# Designing a minibinder against a phosphopantetheine-binding protein

The target was a phosphopantetheine-binding protein from Flavobacteriaceae, or possibly one domain of it. Its binding site lay on a helical surface near the C-terminus, and the binder was a helical protein of 80 residues. None of these binders was made or assayed, so every structure and binding effect described is a prediction.

Target sequence: SSADVIQLEYIAPTDEIEEKLVAIWEDILGLEKIGVTDNFFELGGNSLKATVLINRINRAFDTRFSIQDLYKTQDIIGVSKKLKFIVFQNQLAVETADDLDEILI

Starting binder sequence: SEDYFELKEAVDELKKIKKLLIKKKKPKKVIQDAHDVIEQFELVLERAEKGAEGAEEDLEETLDFIKKFNIIEYFARKLN

Computed backbone of the complex, before any changes:
Amino acid sequence: SSADVIQLEYIAPTDEIEEKLVAIWEDILGLEKIGVTDNFFELGGNSLKATVLINRINRAFDTRFSIQDLYKTQDIIGVSKKLKFIVFQNQLAVETADDLDEILI
Amino acid sequence: SEDYFELKEAVDELKKIKKLLIKKKKPKKVIQDAHDVIEQFELVLERAEKGAEGAEEDLEETLDFIKKFNIIEYFARKLN
């Protein structure tokens, strides 16, 4: 059916971030062979499991990924893209902090 | 919305800069950063196109980020 096609086609992880996220997803949901386009909530995720997921992501990647970020992305590809953007934002903030350091240092 | 088209124009310009970064064989890190930023901005545009809840706030926040860090100029300077 069309619903099955949207979220059940297996798409394998293609980079280290996606591989780490797959491992986290599988552990939390108790499932195997989770594809990077599989929707967390359609696989049996709920608000409690979402909280656990967020905490593990933030520990694994040293980020401030939020529950709202999860609801906006809902699968591993989306979370991966958001994490890459957050890492870039943090890097950029550090670069501009050097400019601000002229004021503080 | 006006914010939608403003972000769309910024994404189009970033794509042109990314192509130049590739052509000039700039560091893979810079090219990857441009790619990651573009993909995130396209997600914001896609959610706005679908009428997703919070999409207009996401557009405004994204434009504020672009203006705060002068994102277009940041990547344009990497061409040098």

The site ran from Lys72 to Glu95 of the target. It included several lysines, the hydrophobic residues Phe85, Phe88 and Leu92, and the polar Gln89 and Gln91. Each design placed mutations in the best binder so far, called the current lead, and was compared with it. The starting binder was the first lead.

## V37I and Y74W

Binder Val37, in helix 2, lay against target Phe85 and Phe88, while Tyr74, in helix 4, met target Phe88 and Leu92. With V37I and Y74W, predicted affinity was far lower. No reliable complex emerged. Both mutations added bulk near the same target ring, so crowding was a plausible cause.

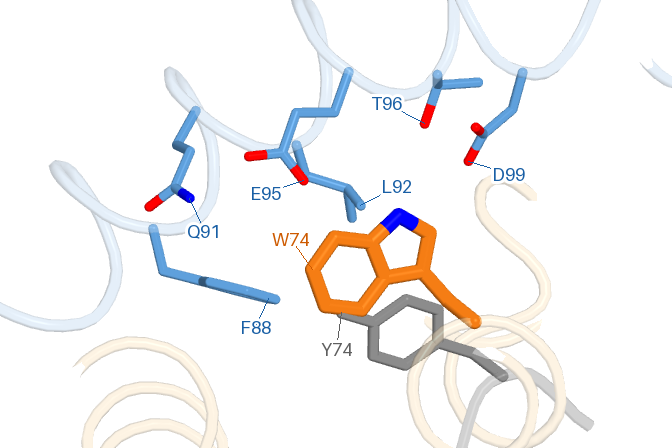
Y74W near target Phe88, Leu92 and Glu95, with the old side chain gray, the new one orange and target residues blue. Only one of the repeated predictions is pictured each time, with dashes for its possible hydrogen bonds; some don't hold up in repeat predictions, and the text doesn't count them.

## K29Y and F69M

Binder Lys29, in helix 2, hydrogen-bonded to target Gln91, and Phe69, in helix 3, rested on target Leu92 and Ala93. The K29Y and F69M design was far inferior by the score. Its placement was uncertain, leaving open whether the loss of the lysine's amine or of the flat ring mattered more.

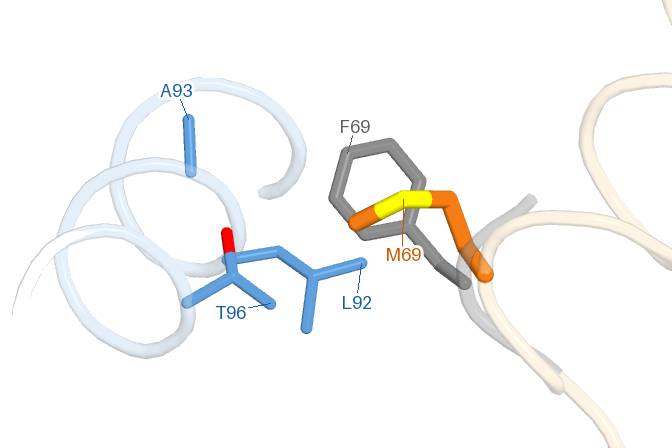
F69M, overlaid on the lead's pose, near target Leu92, Ala93 and Thr96.

## R47Q and F65K

Binder Arg47, in helix 2, touched target Lys72 despite their like charges. Phe65, in helix 3, covered target Phe85, Gln89 and Leu92. Introducing R47Q and F65K lowered predicted affinity, and the binding mode became unclear. Any relief of repulsion may have been outweighed by putting a charge on a largely nonpolar patch.

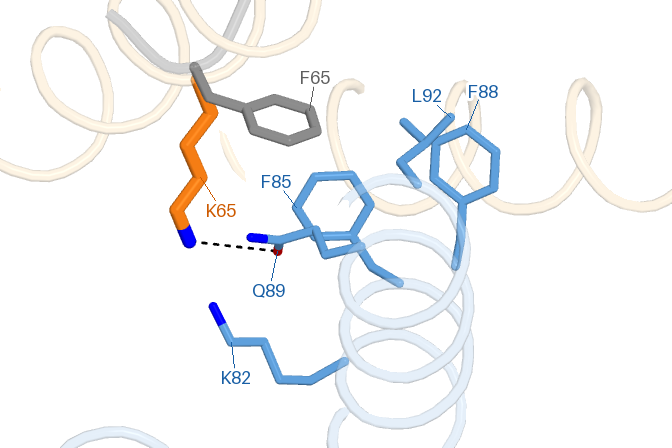
F65K near target Phe85, Phe88, Gln89 and Leu92.

## E39D and F69S

E39D shortened a helix 2 residue that lay along target Lys81, and F69S removed the ring beside target Leu92 and Ala93. This design was inferior by the score and could not be positioned reliably. Serine may have been too small to cover the target leucine, although its effect was not isolated.

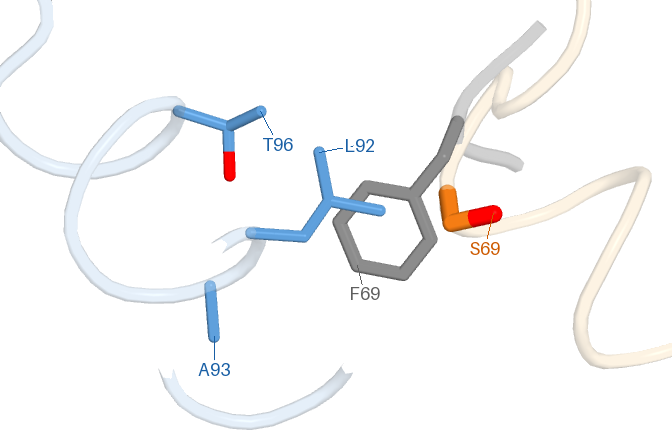
F69S near target Leu92, Ala93 and Thr96.

## D36Y and D58E

Binder Asp36, in helix 2, contacted target Lys84, and Asp58, in helix 3, formed a salt bridge with target Lys72. After D36Y and D58E, predicted affinity fell sharply, with no dependable model of the complex. Removing one carboxylate and shifting another could both have spoiled the match to these lysines.

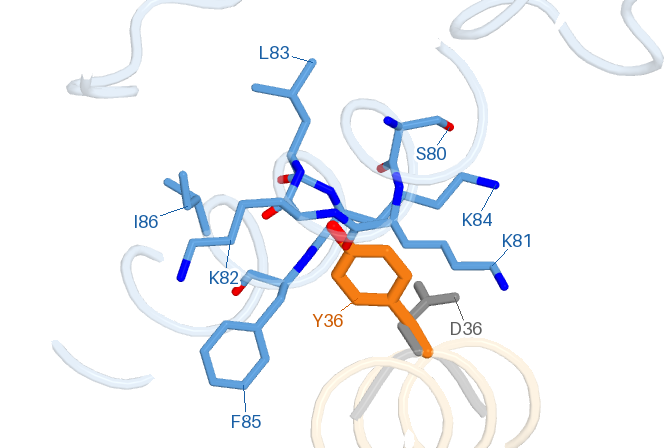
D36Y, overlaid on the lead's pose, near target Lys81, Lys84 and Phe85.

## V37F and I71M

V37F enlarged the binder valine facing target Phe85 and Phe88, while I71M replaced a helix 4 residue that only grazed target Phe88 and Leu92. The pair proved far inferior by the score and gave no convincing complex. Both enlargements of position 37 had now accompanied large losses, hinting at limited room there.

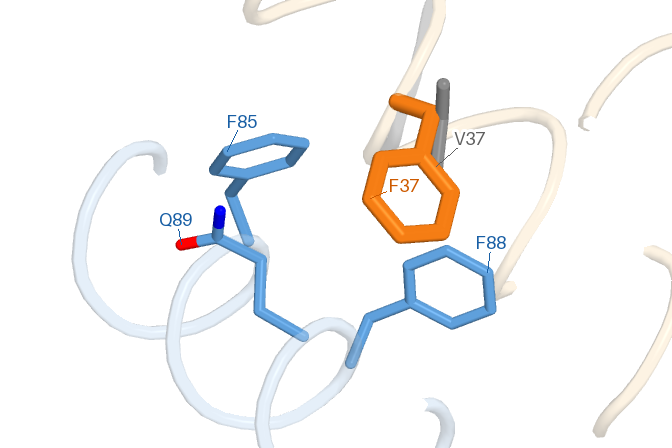
V37F, overlaid on the lead's pose, near target Phe85, Phe88 and Gln89.

## E39D and F65V

E39D again shortened the side chain beside target Lys81, this time with F65V in place of the ring on target Phe85, Gln89 and Leu92. Predicted affinity was about the same, and the lead was kept.

Binder Asp39 still met target Lys81. Val65 held target Phe85 and Gln89 but lost Leu92, while binder Gln40 gained a contact with target Lys82 that perhaps compensated. Because E39D was tolerated here, F69S became the likelier cause of the earlier loss.

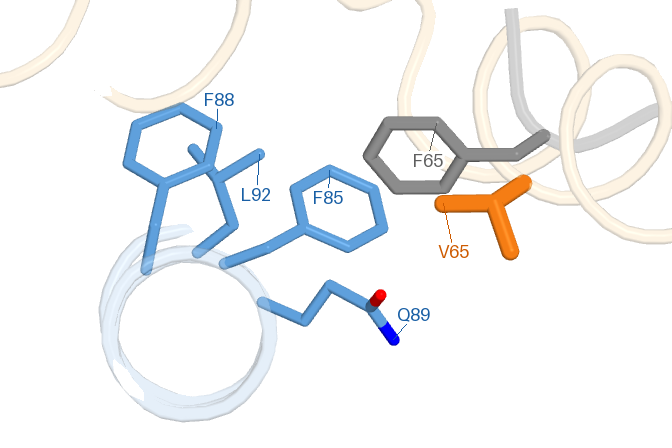
F65V near target Phe85, Phe88, Gln89 and Leu92.

## E39N and F65D

E39N neutralized the acid next to target Lys81, and F65D put an acid where the ring had met target Phe85, Gln89 and Leu92. Predicted affinity was much lower, and no trustworthy arrangement was found. Burying a carboxylate is costly, and the result with lysine also suggested that position 65 disfavored charge. The lost acid at 39 may have contributed too.

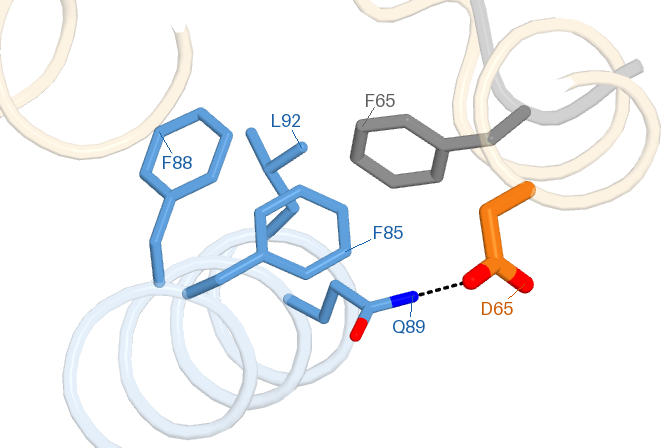
F65D near target Phe85, Phe88, Gln89 and Leu92.

## F69N and Y74R

Binder Phe69 and Tyr74 both touched target Leu92, with the former also reaching Ala93 and the latter Phe88. Replacing them through F69N and Y74R gave a design that was inferior by the score. Its orientation was unresolved, but exchanging both rings for polar groups probably left this hydrophobic area poorly covered.

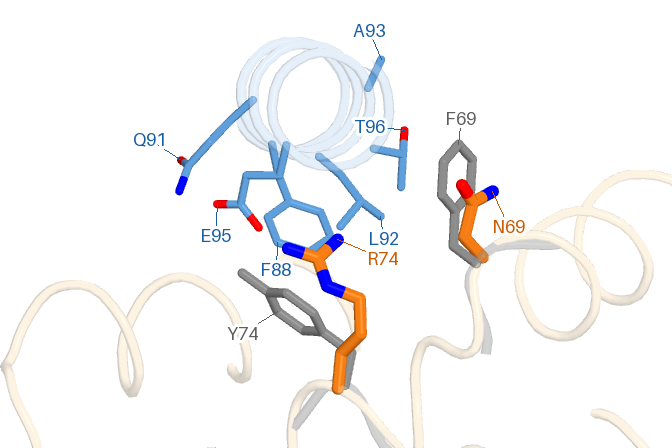
Y74R and F69N, overlaid on the lead's pose, near target Phe88, Leu92, Ala93 and Glu95.

## T62L and F69H

Binder Thr62, in helix 3, had no consistent contact with the target, whereas Phe69 lay on target Leu92 and Ala93. With T62L and F69H, predicted affinity was higher, and this design became the current lead.

Leu62 now reached target Phe85, and His69 kept the contact with target Leu92, though not Ala93. The longer hydrophobic side chain at 62 plausibly buried more of the target ring. Histidine, unlike methionine, serine or asparagine, preserved an aromatic ring at 69. The gain could not be divided between the mutations.

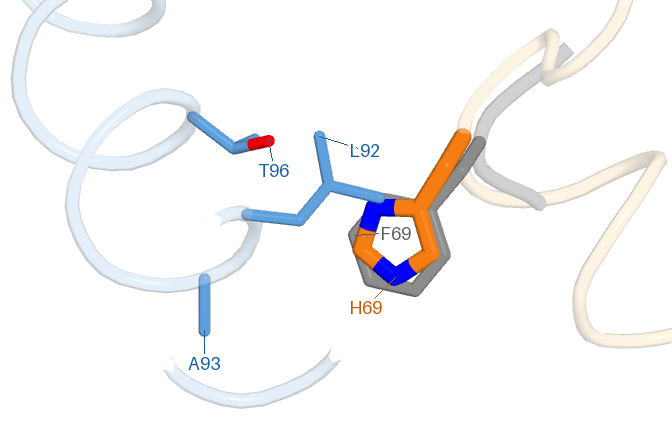
F69H near target Leu92, Ala93 and Thr96.

## V30T and Q40Y

In helix 2 of the new lead, Val30 made no lasting contact with the target, and Gln40 leaned on target Phe85. The V30T and Q40Y design was far superior by the score and took over as the current lead, carrying T62L and F69H forward.

Tyr40 lay against target Phe85 and Lys82 and hydrogen-bonded to the lysine. An aromatic ring suits this spot because it can cover both another ring and the hydrocarbon stem of a lysine. Thr30 still had no regular target contact, so Q40Y was the likelier contributor, although it was not tried alone.

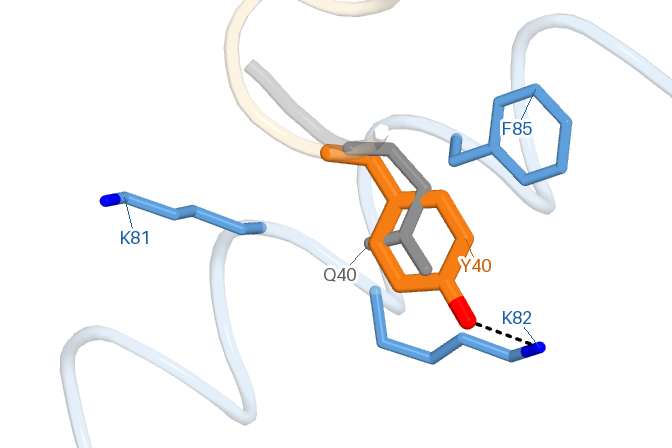
Q40Y near target Lys81, Lys82 and Phe85.

## Y40F and L62M

Y40F removed the hydroxyl from the residue that hydrogen-bonded to target Lys82 and covered Phe85. L62M changed another binder contact with target Phe85. Predicted affinity was essentially unchanged, so the lead stayed.

Phe40 lost the hydrogen bond but still touched both target residues, and Met62 still reached target Phe85. Unless the two effects cancelled, the ring at 40 mattered more than its hydroxyl, and either aliphatic side chain served at 62.

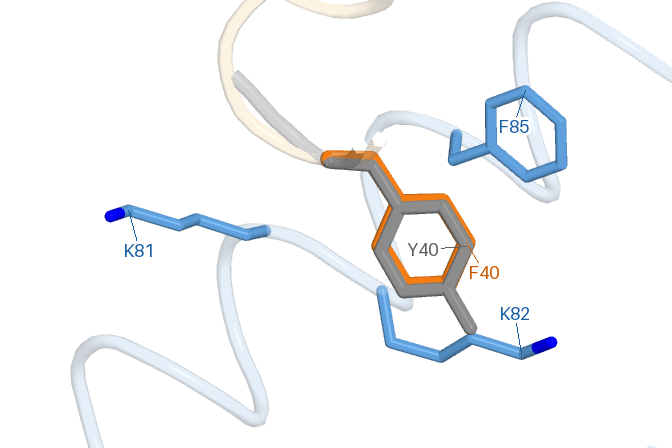
Y40F near target Lys81, Lys82 and Phe85.

## E39L and F65L

In the current lead, binder Glu39 formed a salt bridge with target Lys81, and Phe65 spanned target Phe85, Phe88, Gln89 and Leu92. E39L with F65L was inferior by the score.

Leu39 touched target Lys81 but could not pair with its charge, and Leu65 retained only target Gln89. Binder Ile71 picked up target Phe85, while binder Tyr74 lost a hydrogen bond to target Glu95. Both the missing salt bridge and the thinner hydrophobic cover probably counted against this design.

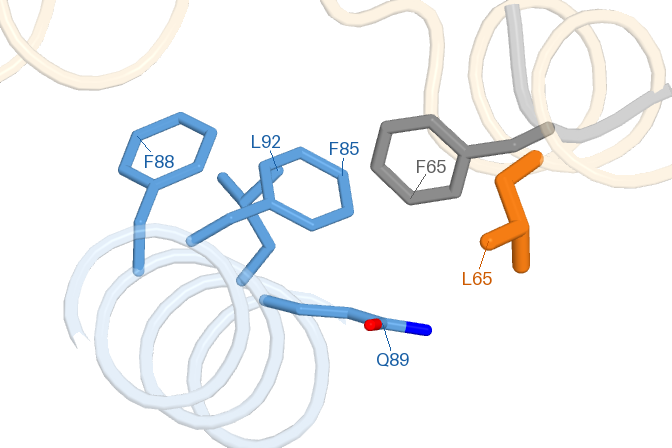
F65L near target Phe85, Phe88, Gln89 and Leu92.

## Y40L and F65L

Y40L replaced the ring on target Lys82 and Phe85, and F65L the ring stretching from target Phe85 to Leu92. Together they gave a far lower predicted affinity.

Leu40 contacted target Lys81, Lys82 and Phe85 without a hydrogen bond, and Leu65 touched only Phe85. Binder Val37 and Ile71 also came against target Phe85, evidently without making up the loss. Since phenylalanine had been tolerated at 40, the result suggested that a flat ring there offered more than hydrophobicity alone, though F65L clouded the comparison.

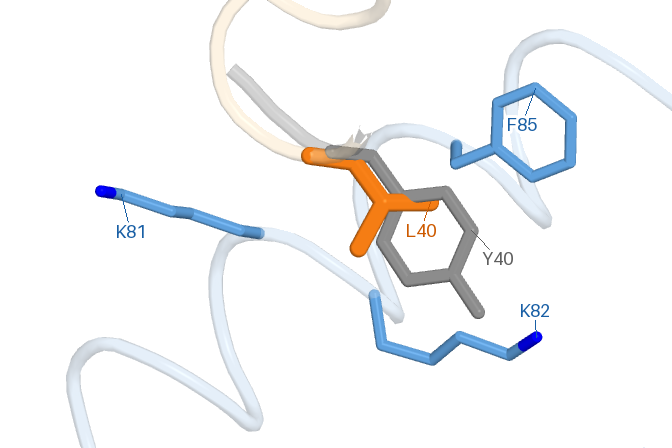
Y40L near target Lys81, Lys82 and Phe85.

## D33I and L43K

In binder helix 2, Asp33 bordered target Phe88 and Leu43 rested on target Lys81. The design bearing D33I and L43K was far inferior by the score.

Ile33 kept the contact with target Phe88, but Lys43 scarcely reached target Lys81. Repulsion between the lysines, along with lost nonpolar contact, was a reasonable explanation. The contacts did not reveal whether D33I added to the loss.

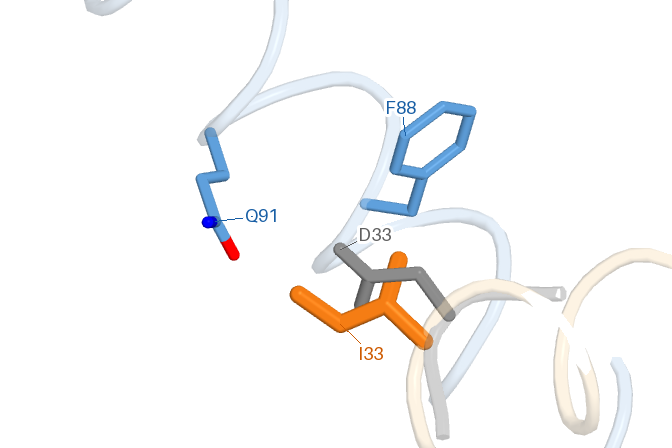
D33I near target Phe88 and Gln91.

## R47N and L62F

Binder Arg47 lay against target Lys72 and, in this lead, hydrogen-bonded to its backbone, while Leu62 met target Phe85. Predicted affinity was lower with R47N and L62F.

Asn47 preserved the backbone hydrogen bond but no longer packed along the lysine, and Phe62 still touched target Phe85. Asparagine may have been too short, or the rigid ring may have fitted less well than leucine or methionine.

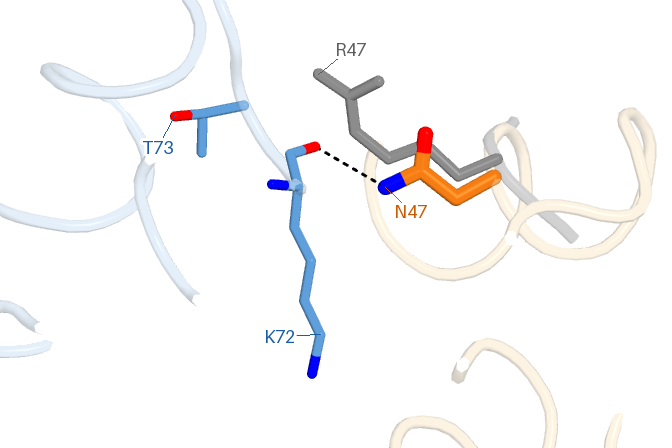
R47N near target Lys72 and Thr73.

## D33K and R47E

Two charges were reversed: D33K beside target Phe88, and R47E at the residue that touched target Lys72 and bonded to its backbone. By the score, the result was inferior.

Lys33 stayed on target Phe88 and gained a salt bridge with target Glu95. Glu47 touched target Lys72 but formed neither the backbone hydrogen bond nor a salt bridge. Exposed ion pairs often contribute little, so the new one may not have repaid the loss of arginine's combined reach and hydrogen bonding.

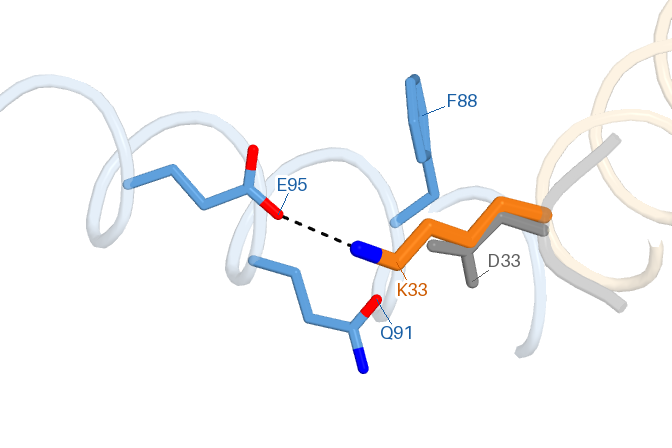
D33K near target Phe88, Gln91 and Glu95.

## F65V and F75Y

F65V shrank the side chain covering target Phe85, Phe88, Gln89 and Leu92, and F75Y added a hydroxyl to a helix 4 ring on target Phe88. Predicted affinity dropped steeply.

Val65 kept only target Phe85 and Gln89, while Tyr75 remained on Phe88. Binder Val37 and Ile71 gained target Phe85, Tyr40 gained target Lys81, and Asp33 lost target Phe88, suggesting that the interface had shifted. F65V had been tolerated alongside E39D in the starting binder, so either the ring mattered more in this lead or the new hydroxyl was unfavorable.

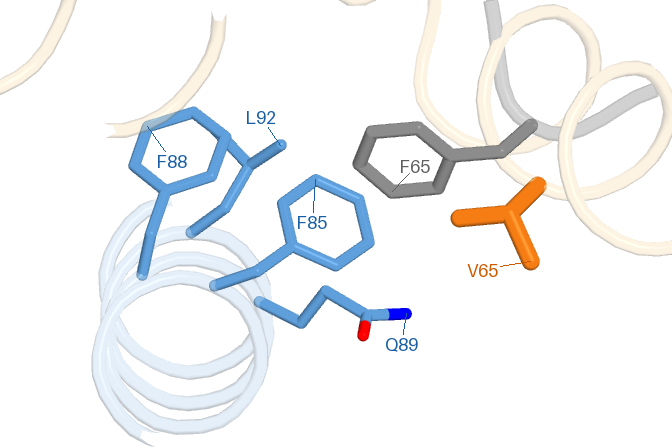
F65V near target Phe85, Phe88, Gln89 and Leu92.

## The resulting binder

The best design overall carried V30T, Q40Y, T62L and F69H. It was far superior to the starting binder by the score, and its interface was predicted with confidence.

Final binder sequence: SEDYFELKEAVDELKKIKKLLIKKKKPKKTIQDAHDVIEYFELVLERAEKGAEGAEEDLEELLDFIKKHNIIEYFARKLN

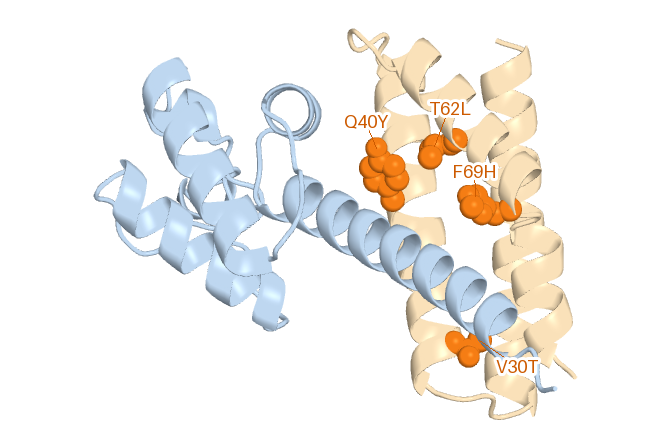
The whole final complex, with the target pale blue, the binder pale orange and the side chains that differ from the start as orange spheres.

## What this target wants from a binder

The predictions favored close hydrophobic cover of target Phe85, Phe88 and Leu92. Binder Tyr40, Phe41, Leu62 and Phe65 surrounded target Phe85, while binder Val37, Phe65, Tyr74 and Phe75 met target Phe88. The preferred side chains were tyrosine or phenylalanine at 40, leucine or methionine at 62, phenylalanine at 65 and a compact valine at 37. Rings at 69 and 74 covered target Leu92, with Tyr74 also hydrogen-bonding to target Glu95.

Around this core, the models favored binder acids at 36, 39 and 58, facing target Lys84, Lys81 and Lys72, respectively. They also favored keeping leucine at 43 against target Lys81, and arginine at 47, where it could reach the backbone of target Lys72.

The changes to avoid were extra bulk at 37, charge at 65, loss of the rings at 40, 69 or 74, and a positive charge at 43. Smaller side chains at 65 also fared poorly in the improved lead. Because mutations always came in pairs, each of these preferences remained an inference from the predictions.